Ranking antibody variants against the RimO TRAM domain

The binder, an antibody Fv, covers a surface of β-strands and loops where hydrophobic and aromatic side chains lie among acidic ones. This surface belongs to the TRAM domain of RimO, the ribosomal protein uS12 methylthiotransferase of Chloroflexus aurantiacus. Every structure and outcome here is computed, with nothing measured in a lab.

Target: QRWVGRTIKVLIEGNGTADDGSALSIGRSFRDAPEIDGQVFVWGNYPAGTMIPVQVTQATAYDLWGEALS

Starting design: VH: QVQLVQSGAEVKKPGASVKVSCKGSGYTSTVQPIHWVRQAPGQRLEWIGEILMLFGTAKYNQKFKGRVTLTVDISASTAYMELSSLRSEDTAVYYCARIIIRRSGLQFFIWGQGTLVTVSS VL: DVVMTQSPLSLPVTPGEPASISCRSSQSLLDGNGNSNLNWYLQKPGQSPQLLIYGVSNRASGVPDRFSGSGSGTDFTLKISRVEAEDVGVYYCMQLLHAPVTFGQGTKVEIK

Predicted starting complex, target first:
Amino acid sequence: QRWVGRTIKVLIEGNGTADDGSALSIGRSFRDAPEIDGQVFVWGNYPAGTMIPVQVTQATAYDLWGEALS
Amino acid sequence: QVQLVQSGAEVKKPGASVKVSCKGSGYTSTVQPIHWVRQAPGQRLEWIGEILMLFGTAKYNQKFKGRVTLTVDISASTAYMELSSLRSEDTAVYYCARIIIRRSGLQFFIWGQGTLVTVSS
Amino acid sequence: DVVMTQSPLSLPVTPGEPASISCRSSQSLLDGNGNSNLNWYLQKPGQSPQLLIYGVSNRASGVPDRFSGSGSGTDFTLKISRVEAEDVGVYYCMQLLHAPVTFGQGTKVEIK
């Protein structure tokens, strides 16, 4: 929850779908949040290898979810 | 909707290892992780870790790091949790699960039927 | 940890009668989007826990309309308007907004 509203850099590692069929990408937080240990889910379909700014829109107990800024 | 089917109950001696399987349907197209949790009798749910099916990348509750290994077999649509150096305190029902999140912010847990692991001498 | 407290823990019912289960959380389950993140599950012996209600009041696919949920913040209720034999099992409320995820003690619903 403390990360909701923040913008973080995410290196996209792959993409596919969420459970409801929506486009969903996964990536890693890059360098600036060691307590976020890894995965950030990004709504939308973004190529692997892309570094994008992501605004965190939701947090689950274990993962962060966000929208790309463009 | 995703359905998760787990392997059957196990009885183990202290010091042994156990490997629990979790076969999913309909999740080979999703990037969302499989979570592993457990619940000992009368205790609260305890998160063990999560693994991405498509990439094999895991993260662990620090309490279990060094004793737990999460793996996947993508061709079998199956995730595995292996817990080593078992102690009597590890007696619990072990669950695999997915946390489904809607873009609206609503979220819910879809979980397997549970696997009872009993550690006794 | 967020403590989830259910009442009652045992609920014998006569078929056709209503049933009501209460759940209280030790912290607010309201998220930053205005949603209360309280879910209800039914677990029958030997089966996966079945999602009944998510986000307080939304019925999961295939769940009959005799099930309804209400509440906000910290106080929540599951109601079954007319209990049927297939509704027996243990009902859980669950939150996954705050780490670690927690659920209530369960309410065993059984035919009297």

Binder residues are marked HC (heavy chain) or LC (light chain) and numbered sequentially along each chain. Unmarked residues are the target's. Each mutant is made from, and compared with, the best design so far, called the parent sequence.

HC Phe55 rests on Glu13 and Ile26, and HC Gln107 on Thr60. Does HC F55Y + HC Q107E lose or gain affinity?

Result: Neither is predicted. HC Tyr55 keeps Ile26 and hydrogen-bonds to the Glu13 backbone, while HC Glu107 bonds to Gln58. Loss of HC Lys59's salt bridge to Asp63 may offset these bonds.

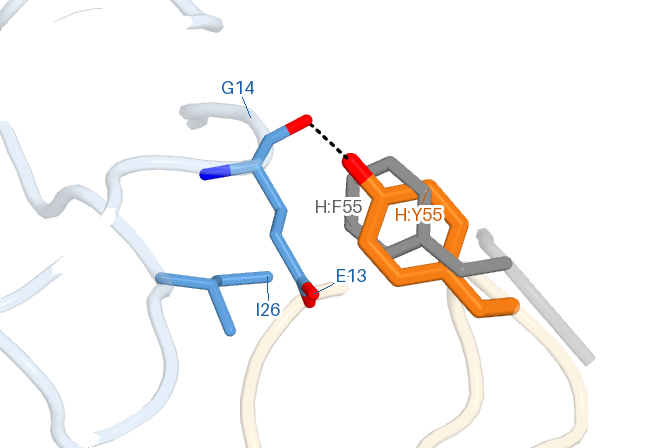
HC F55Y beside Glu13, Gly14 and Ile26, with the old side chain gray, the new one orange and target residues blue. Dashes in these pictures mark polar contacts in a single prediction; the description keeps to bonds found in a majority of the models.

Besides HC Phe55 on Glu13 and Ile26, the parent sequence has HC Arg98 paired with Asp19. Would HC F55R + HC R98Y bind any differently?

Result: No, essentially no differently in the model. HC Arg55 forms a salt bridge with Glu13, and HC Tyr98 lies against Asp19. HC Arg102 takes over the Asp19 bridge, which may compensate.

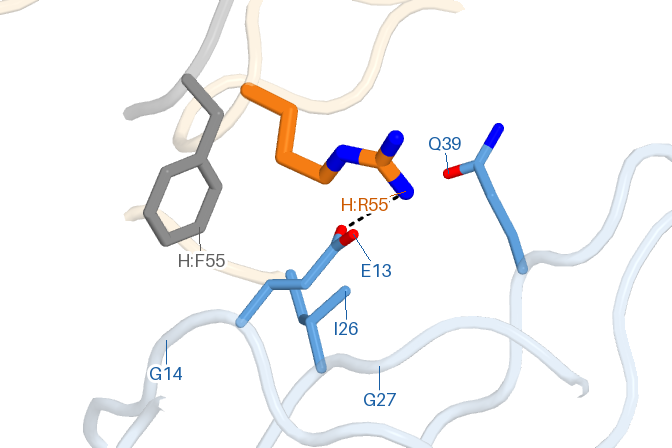
HC F55R with Glu13, Ile26 and Gln39.

In CDR-H3, HC Arg98 pairs with Asp19, while HC Arg103 lies on Trp43 and pairs with Glu67. Would HC R98N + HC R103Y make a poorer binder?

Result: No, it is predicted to be about as good. HC Asn98 hydrogen-bonds to Asp19 and HC Tyr103 meets Thr57. HC Ile100 now covers Trp43, perhaps cushioning the loss of the charge pairs.

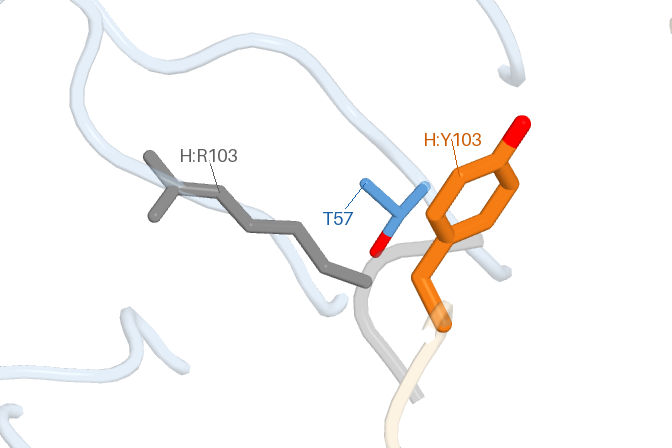
HC R103Y near Thr57, with the old binder overlaid on the new pose.

HC Lys59 in CDR-H2 engages Asp63 and the Tyr62 backbone. Does HC K59T hurt or help?

Result: Neither, as computed. The shorter threonine hydrogen-bonds to Arg28 instead, so the Asp63 salt bridge appears dispensable.

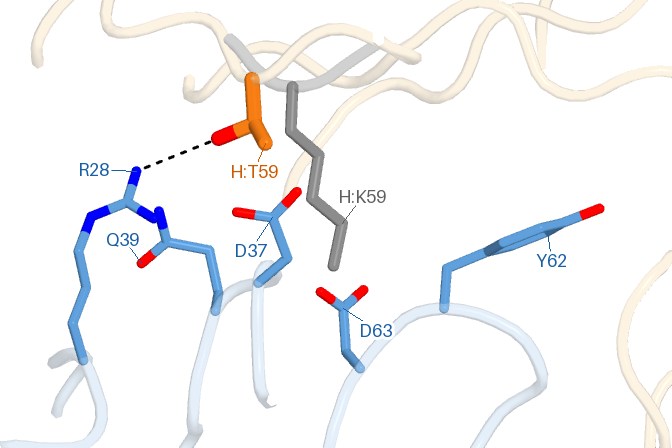
HC K59T with Arg28, Tyr62 and Asp63.

LC Ala99 in CDR-L3 touches Ala61. Where does LC A99W stand against the parent sequence?

Result: Level in predicted binding. The indole spreads over Thr60, Ala61 and Tyr62, but LC Leu96 loses its backbone bond to Ala61, one of several shifts that may cancel out.

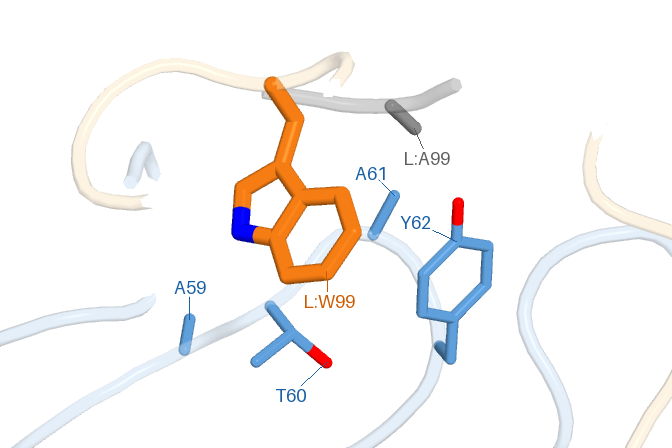
LC A99W beside Thr60, Ala61 and Tyr62.

HC Gln107 sits against Thr60, while LC Asn37 in CDR-L1 has no lasting contact. Is affinity lost or gained with HC Q107F + LC N37P?

Result: The prediction shows neither. HC Phe107 inherits Thr60 and LC Pro37 holds nothing on the target, leaving the contacts much as before.

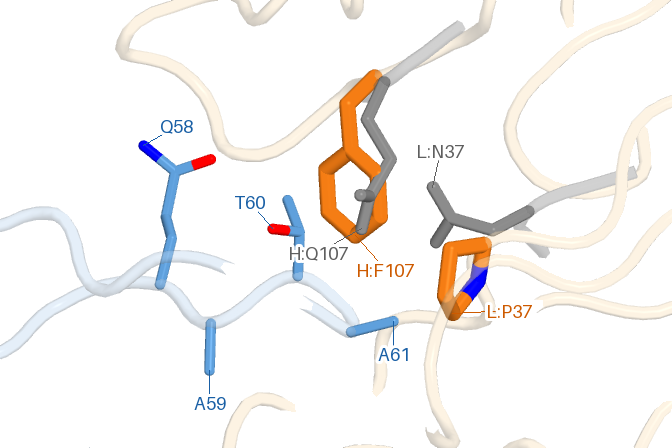
HC Q107F + LC N37P with Gln58, Thr60 and Ala61.

HC Ser29 in CDR-H1 hydrogen-bonds to Thr17, and HC Ile100 leans on Asp19. Would HC S29G + HC I100V alter binding?

Result: No real change is expected. The glycine only grazes Thr17, the valine lets go of Asp19, and HC Lys59 loses its salt bridge. The contacts do not explain this tolerance.

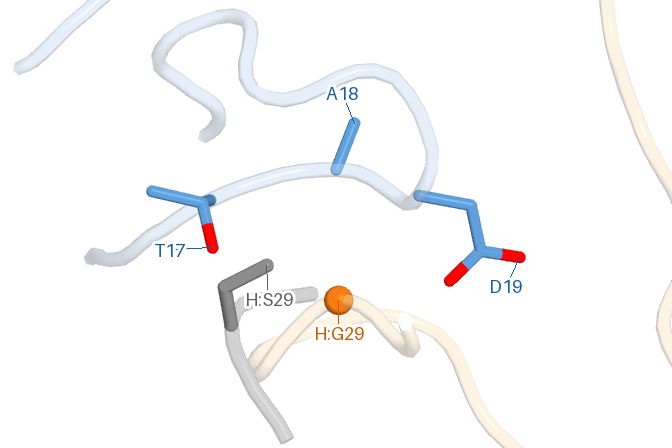
HC S29G near Thr17, Ala18 and Asp19, with the old binder superposed on the new pose.

HC Arg102 in CDR-H3 just brushes Trp43 and Gln58. With HC R102Y, would the binder be poorer?

Result: No, it is modelled as about equally good. The new residue's backbone bonds to Gln58, possibly balancing a bond lost between LC Val101 and Tyr62.

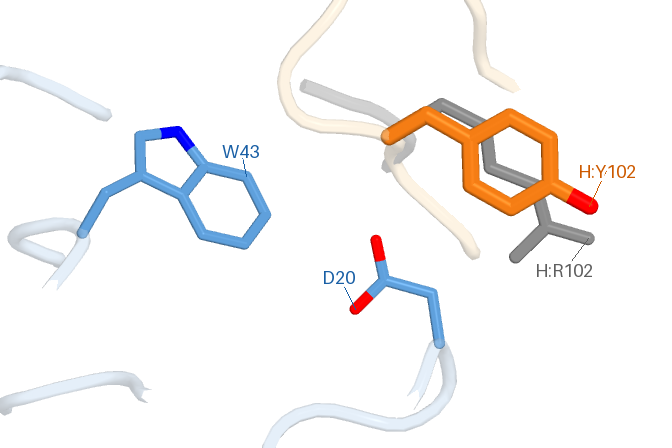
HC R102Y with Asp20 and Trp43.

HC R102V replaces that same arginine, loosely touching Trp43 and Gln58, with a small branched residue. Does it help or hurt?

Result: Neither, by prediction. The valine finds no stable partner, suggesting that this side chain contributes little in the current parent sequence.

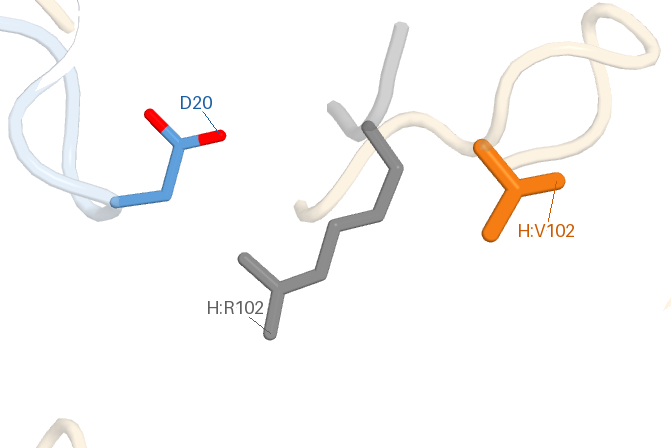
HC R102V with Asp20.

HC Thr57 has no consistent contact, and LC Leu97 skims Ala59, Thr60 and Ala61. Where does HC T57S + LC L97Y rank?

Result: Level with the parent sequence in computed binding. The serine brushes Gln39 and the tyrosine extends to Gln1 and Arg2, probably too lightly to matter.

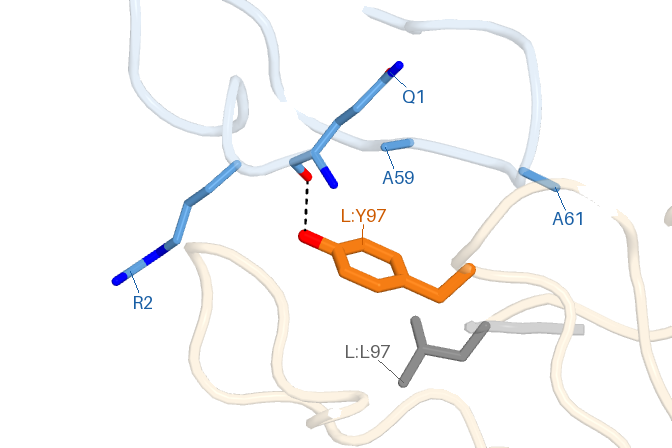
LC L97Y with Gln1, Arg2, Ala59 and Ala61.

HC Gln107 contacts Thr60, while LC Val101 in CDR-L3 lies against Tyr62 and bonds to it through its own backbone. Does HC Q107F + LC V101P lose or gain affinity?

Result: It gains predicted affinity and becomes the parent sequence. HC Phe107 covers Gln58 and Thr60. LC Pro101, which has no backbone hydrogen to donate, settles on Ala61, and HC Lys59 turns from Asp63 toward Asp37. Packing along this stretch may improve. Since HC Q107F also appears in a neutral mutant, the proline or the pairing may matter, but neither edit is tested alone.

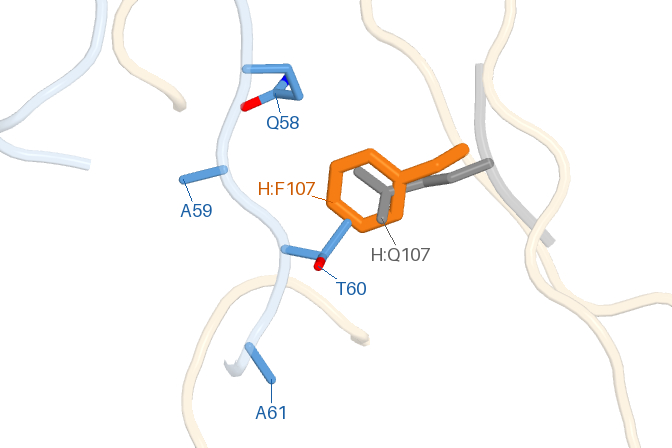
HC Q107F beside Gln58, Thr60 and Ala61.

HC Ser29 now bonds to the Thr17 backbone and touches Ala18 and Asp19. Would HC S29E bind any differently?

Result: Essentially no, in the prediction. The glutamate leaves Ala18 and the like-charged Asp19, but its backbone bonds to Thr17, which may suffice.

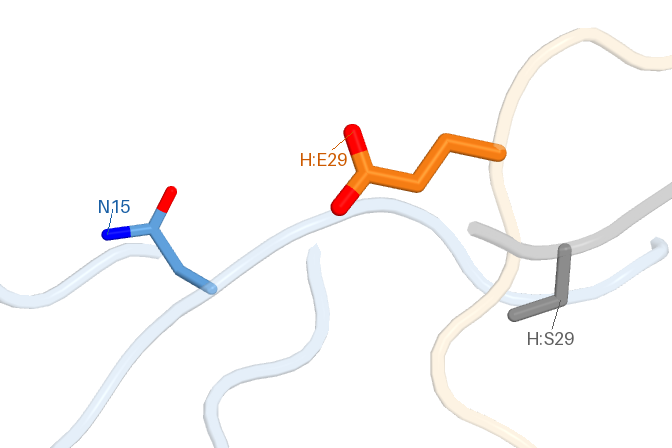
HC S29E near Asn15, with the old binder overlaid on the new pose.

HC Pro33 in CDR-H1 rests on Phe41, and the LC Gly32 backbone bonds to Gln1. Would HC P33R + LC G32R be a poorer binder?

Result: No, a better one is predicted, and both edits carry forward. HC Arg33 keeps Phe41, bonds to Gln39 and pairs with Asp63. LC Arg32 engages Val4, and HC Ile101 gains backbone bonding to Asp19. Any of these could contribute, so neither edit takes sole credit.

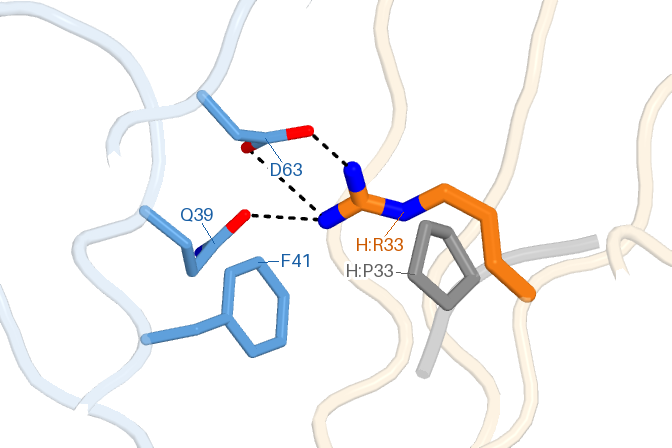
HC P33R with Gln39, Phe41 and Asp63.

HC Lys59 now pairs with Asp37 and lies along Tyr62. Does HC K59S hurt or help?

Result: Neither, as modelled. The serine gives up Asp37 and scarcely reaches Tyr62, again suggesting that this lysine is optional.

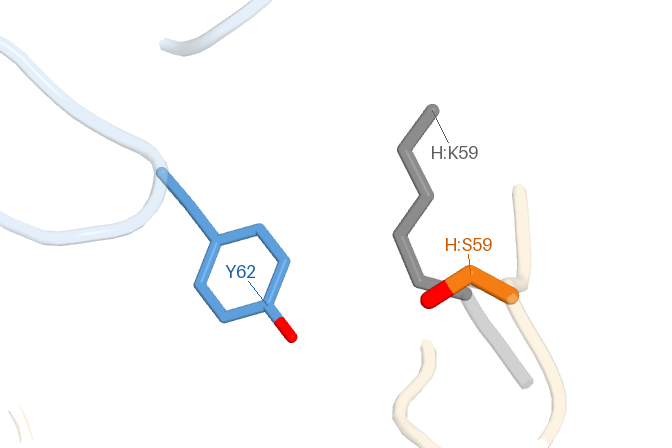
HC K59S near Tyr62, with the old binder superposed on the new pose.

HC Ile99 in CDR-H3 only grazes Asp19. Where does HC I99L stand?

Result: Ahead in predicted binding, so it becomes the parent sequence. Leucine touches Asp19 just as lightly, leaving the gain unexplained by contacts. Its different branching might suit the loop's shape.

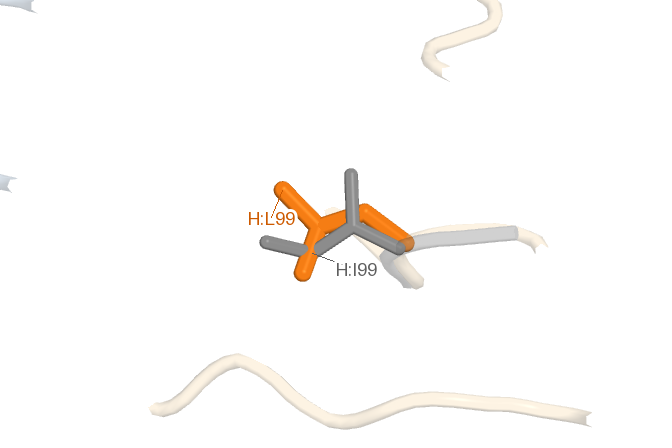
HC I99L, with no target residue near enough to draw.

HC Ser29 touches Ala18 and hydrogen-bonds to Asp19, which HC Leu99 skims. Does HC S29T + HC L99F lose or gain affinity?

Result: It loses a great deal of predicted affinity and is set aside. HC Thr29 disengages, and neighbouring HC Thr30 loses its bonds to Thr17, while HC Phe99 still only skims Asp19. Extra bulk at either position may displace CDR-H1.

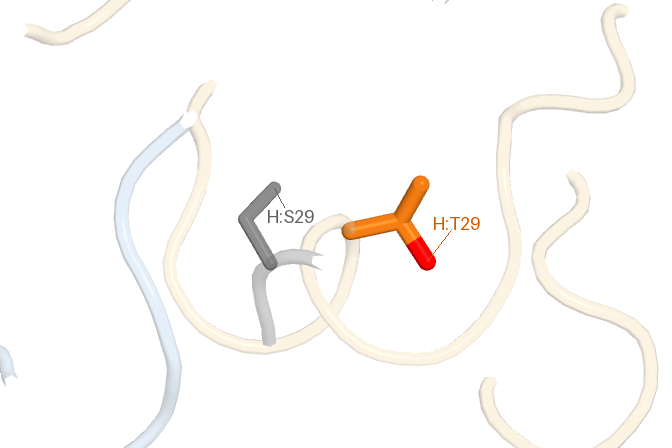
HC S29T, with the old binder overlaid on the new pose and no target residue in drawing range.

HC Arg33 contacts Phe41 and Asp63, the LC Leu30 backbone bonds to Gln1, and LC Asn37 brushes Gln58. Would HC R33I + LC L30S + LC N37Y bind any differently?

Result: Yes, more strongly by prediction, and the edits are kept. HC Ile33 retains Phe41 without the salt bridge, LC Ser30 preserves the Gln1 bond, and LC Tyr37 lies against Gln58. HC Leu52 also reaches Phe41, and HC Ile101 reaches Trp43. Added packing plausibly outweighs the lost charge pair, though no edit is isolated.

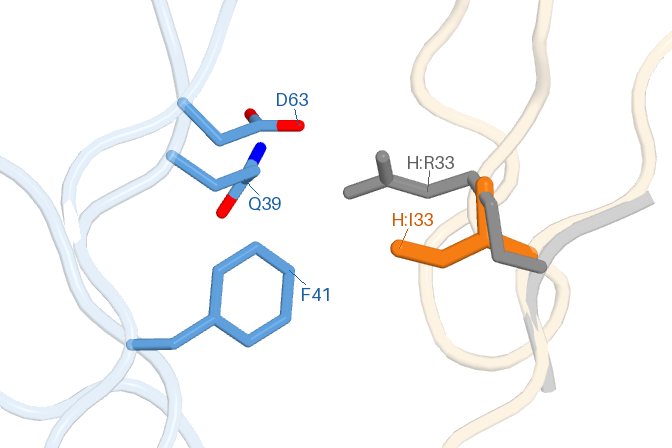
HC R33I with Gln39, Phe41 and Asp63.

This mutant is the best overall, far ahead of the start in predicted binding. Relative to the start, it carries HC P33I + HC I99L + HC Q107F + LC L30S + LC G32R + LC N37Y + LC V101P.

Final design: VH: QVQLVQSGAEVKKPGASVKVSCKGSGYTSTVQIIHWVRQAPGQRLEWIGEILMLFGTAKYNQKFKGRVTLTVDISASTAYMELSSLRSEDTAVYYCARLIIRRSGLFFFIWGQGTLVTVSS VL: DVVMTQSPLSLPVTPGEPASISCRSSQSLSDRNGNSYLNWYLQKPGQSPQLLIYGVSNRASGVPDRFSGSGSGTDFTLKISRVEAEDVGVYYCMQLLHAPPTFGQGTKVEIK

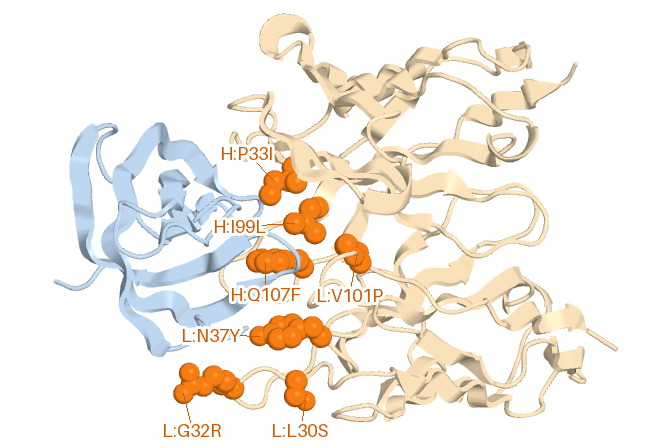
The final complex, with the target pale blue, the binder pale orange and side chains that differ from the start as orange spheres.

What does this target want from a binder? The predictions favor hydrophobic cover for its strands: HC Val31, HC Ile33, HC Leu52 and HC Phe55 over the Ile26 and Phe41 patch, and HC Ile101 and HC Phe107 over Trp43, Thr60 and Trp65. The favored design adds an aromatic LC Tyr37 against Gln58 and a compact LC Pro101 against Ala61. Backbone hydrogen bonds tie HC Thr30 and HC Val31 to Thr17, HC Ile101 to Asp19, and LC Leu96 and LC Leu97 to Ala61.

HC Arg98, HC Arg103 and HC Lys59 complement the acidic Asp19, Glu67 and Asp37, though mutants lacking these bridges hold level. The predictions prefer leucine to isoleucine at HC position 99. Above all, they disfavor combining phenylalanine there with threonine at HC position 29, a pairing that loosens CDR-H1 from Thr17.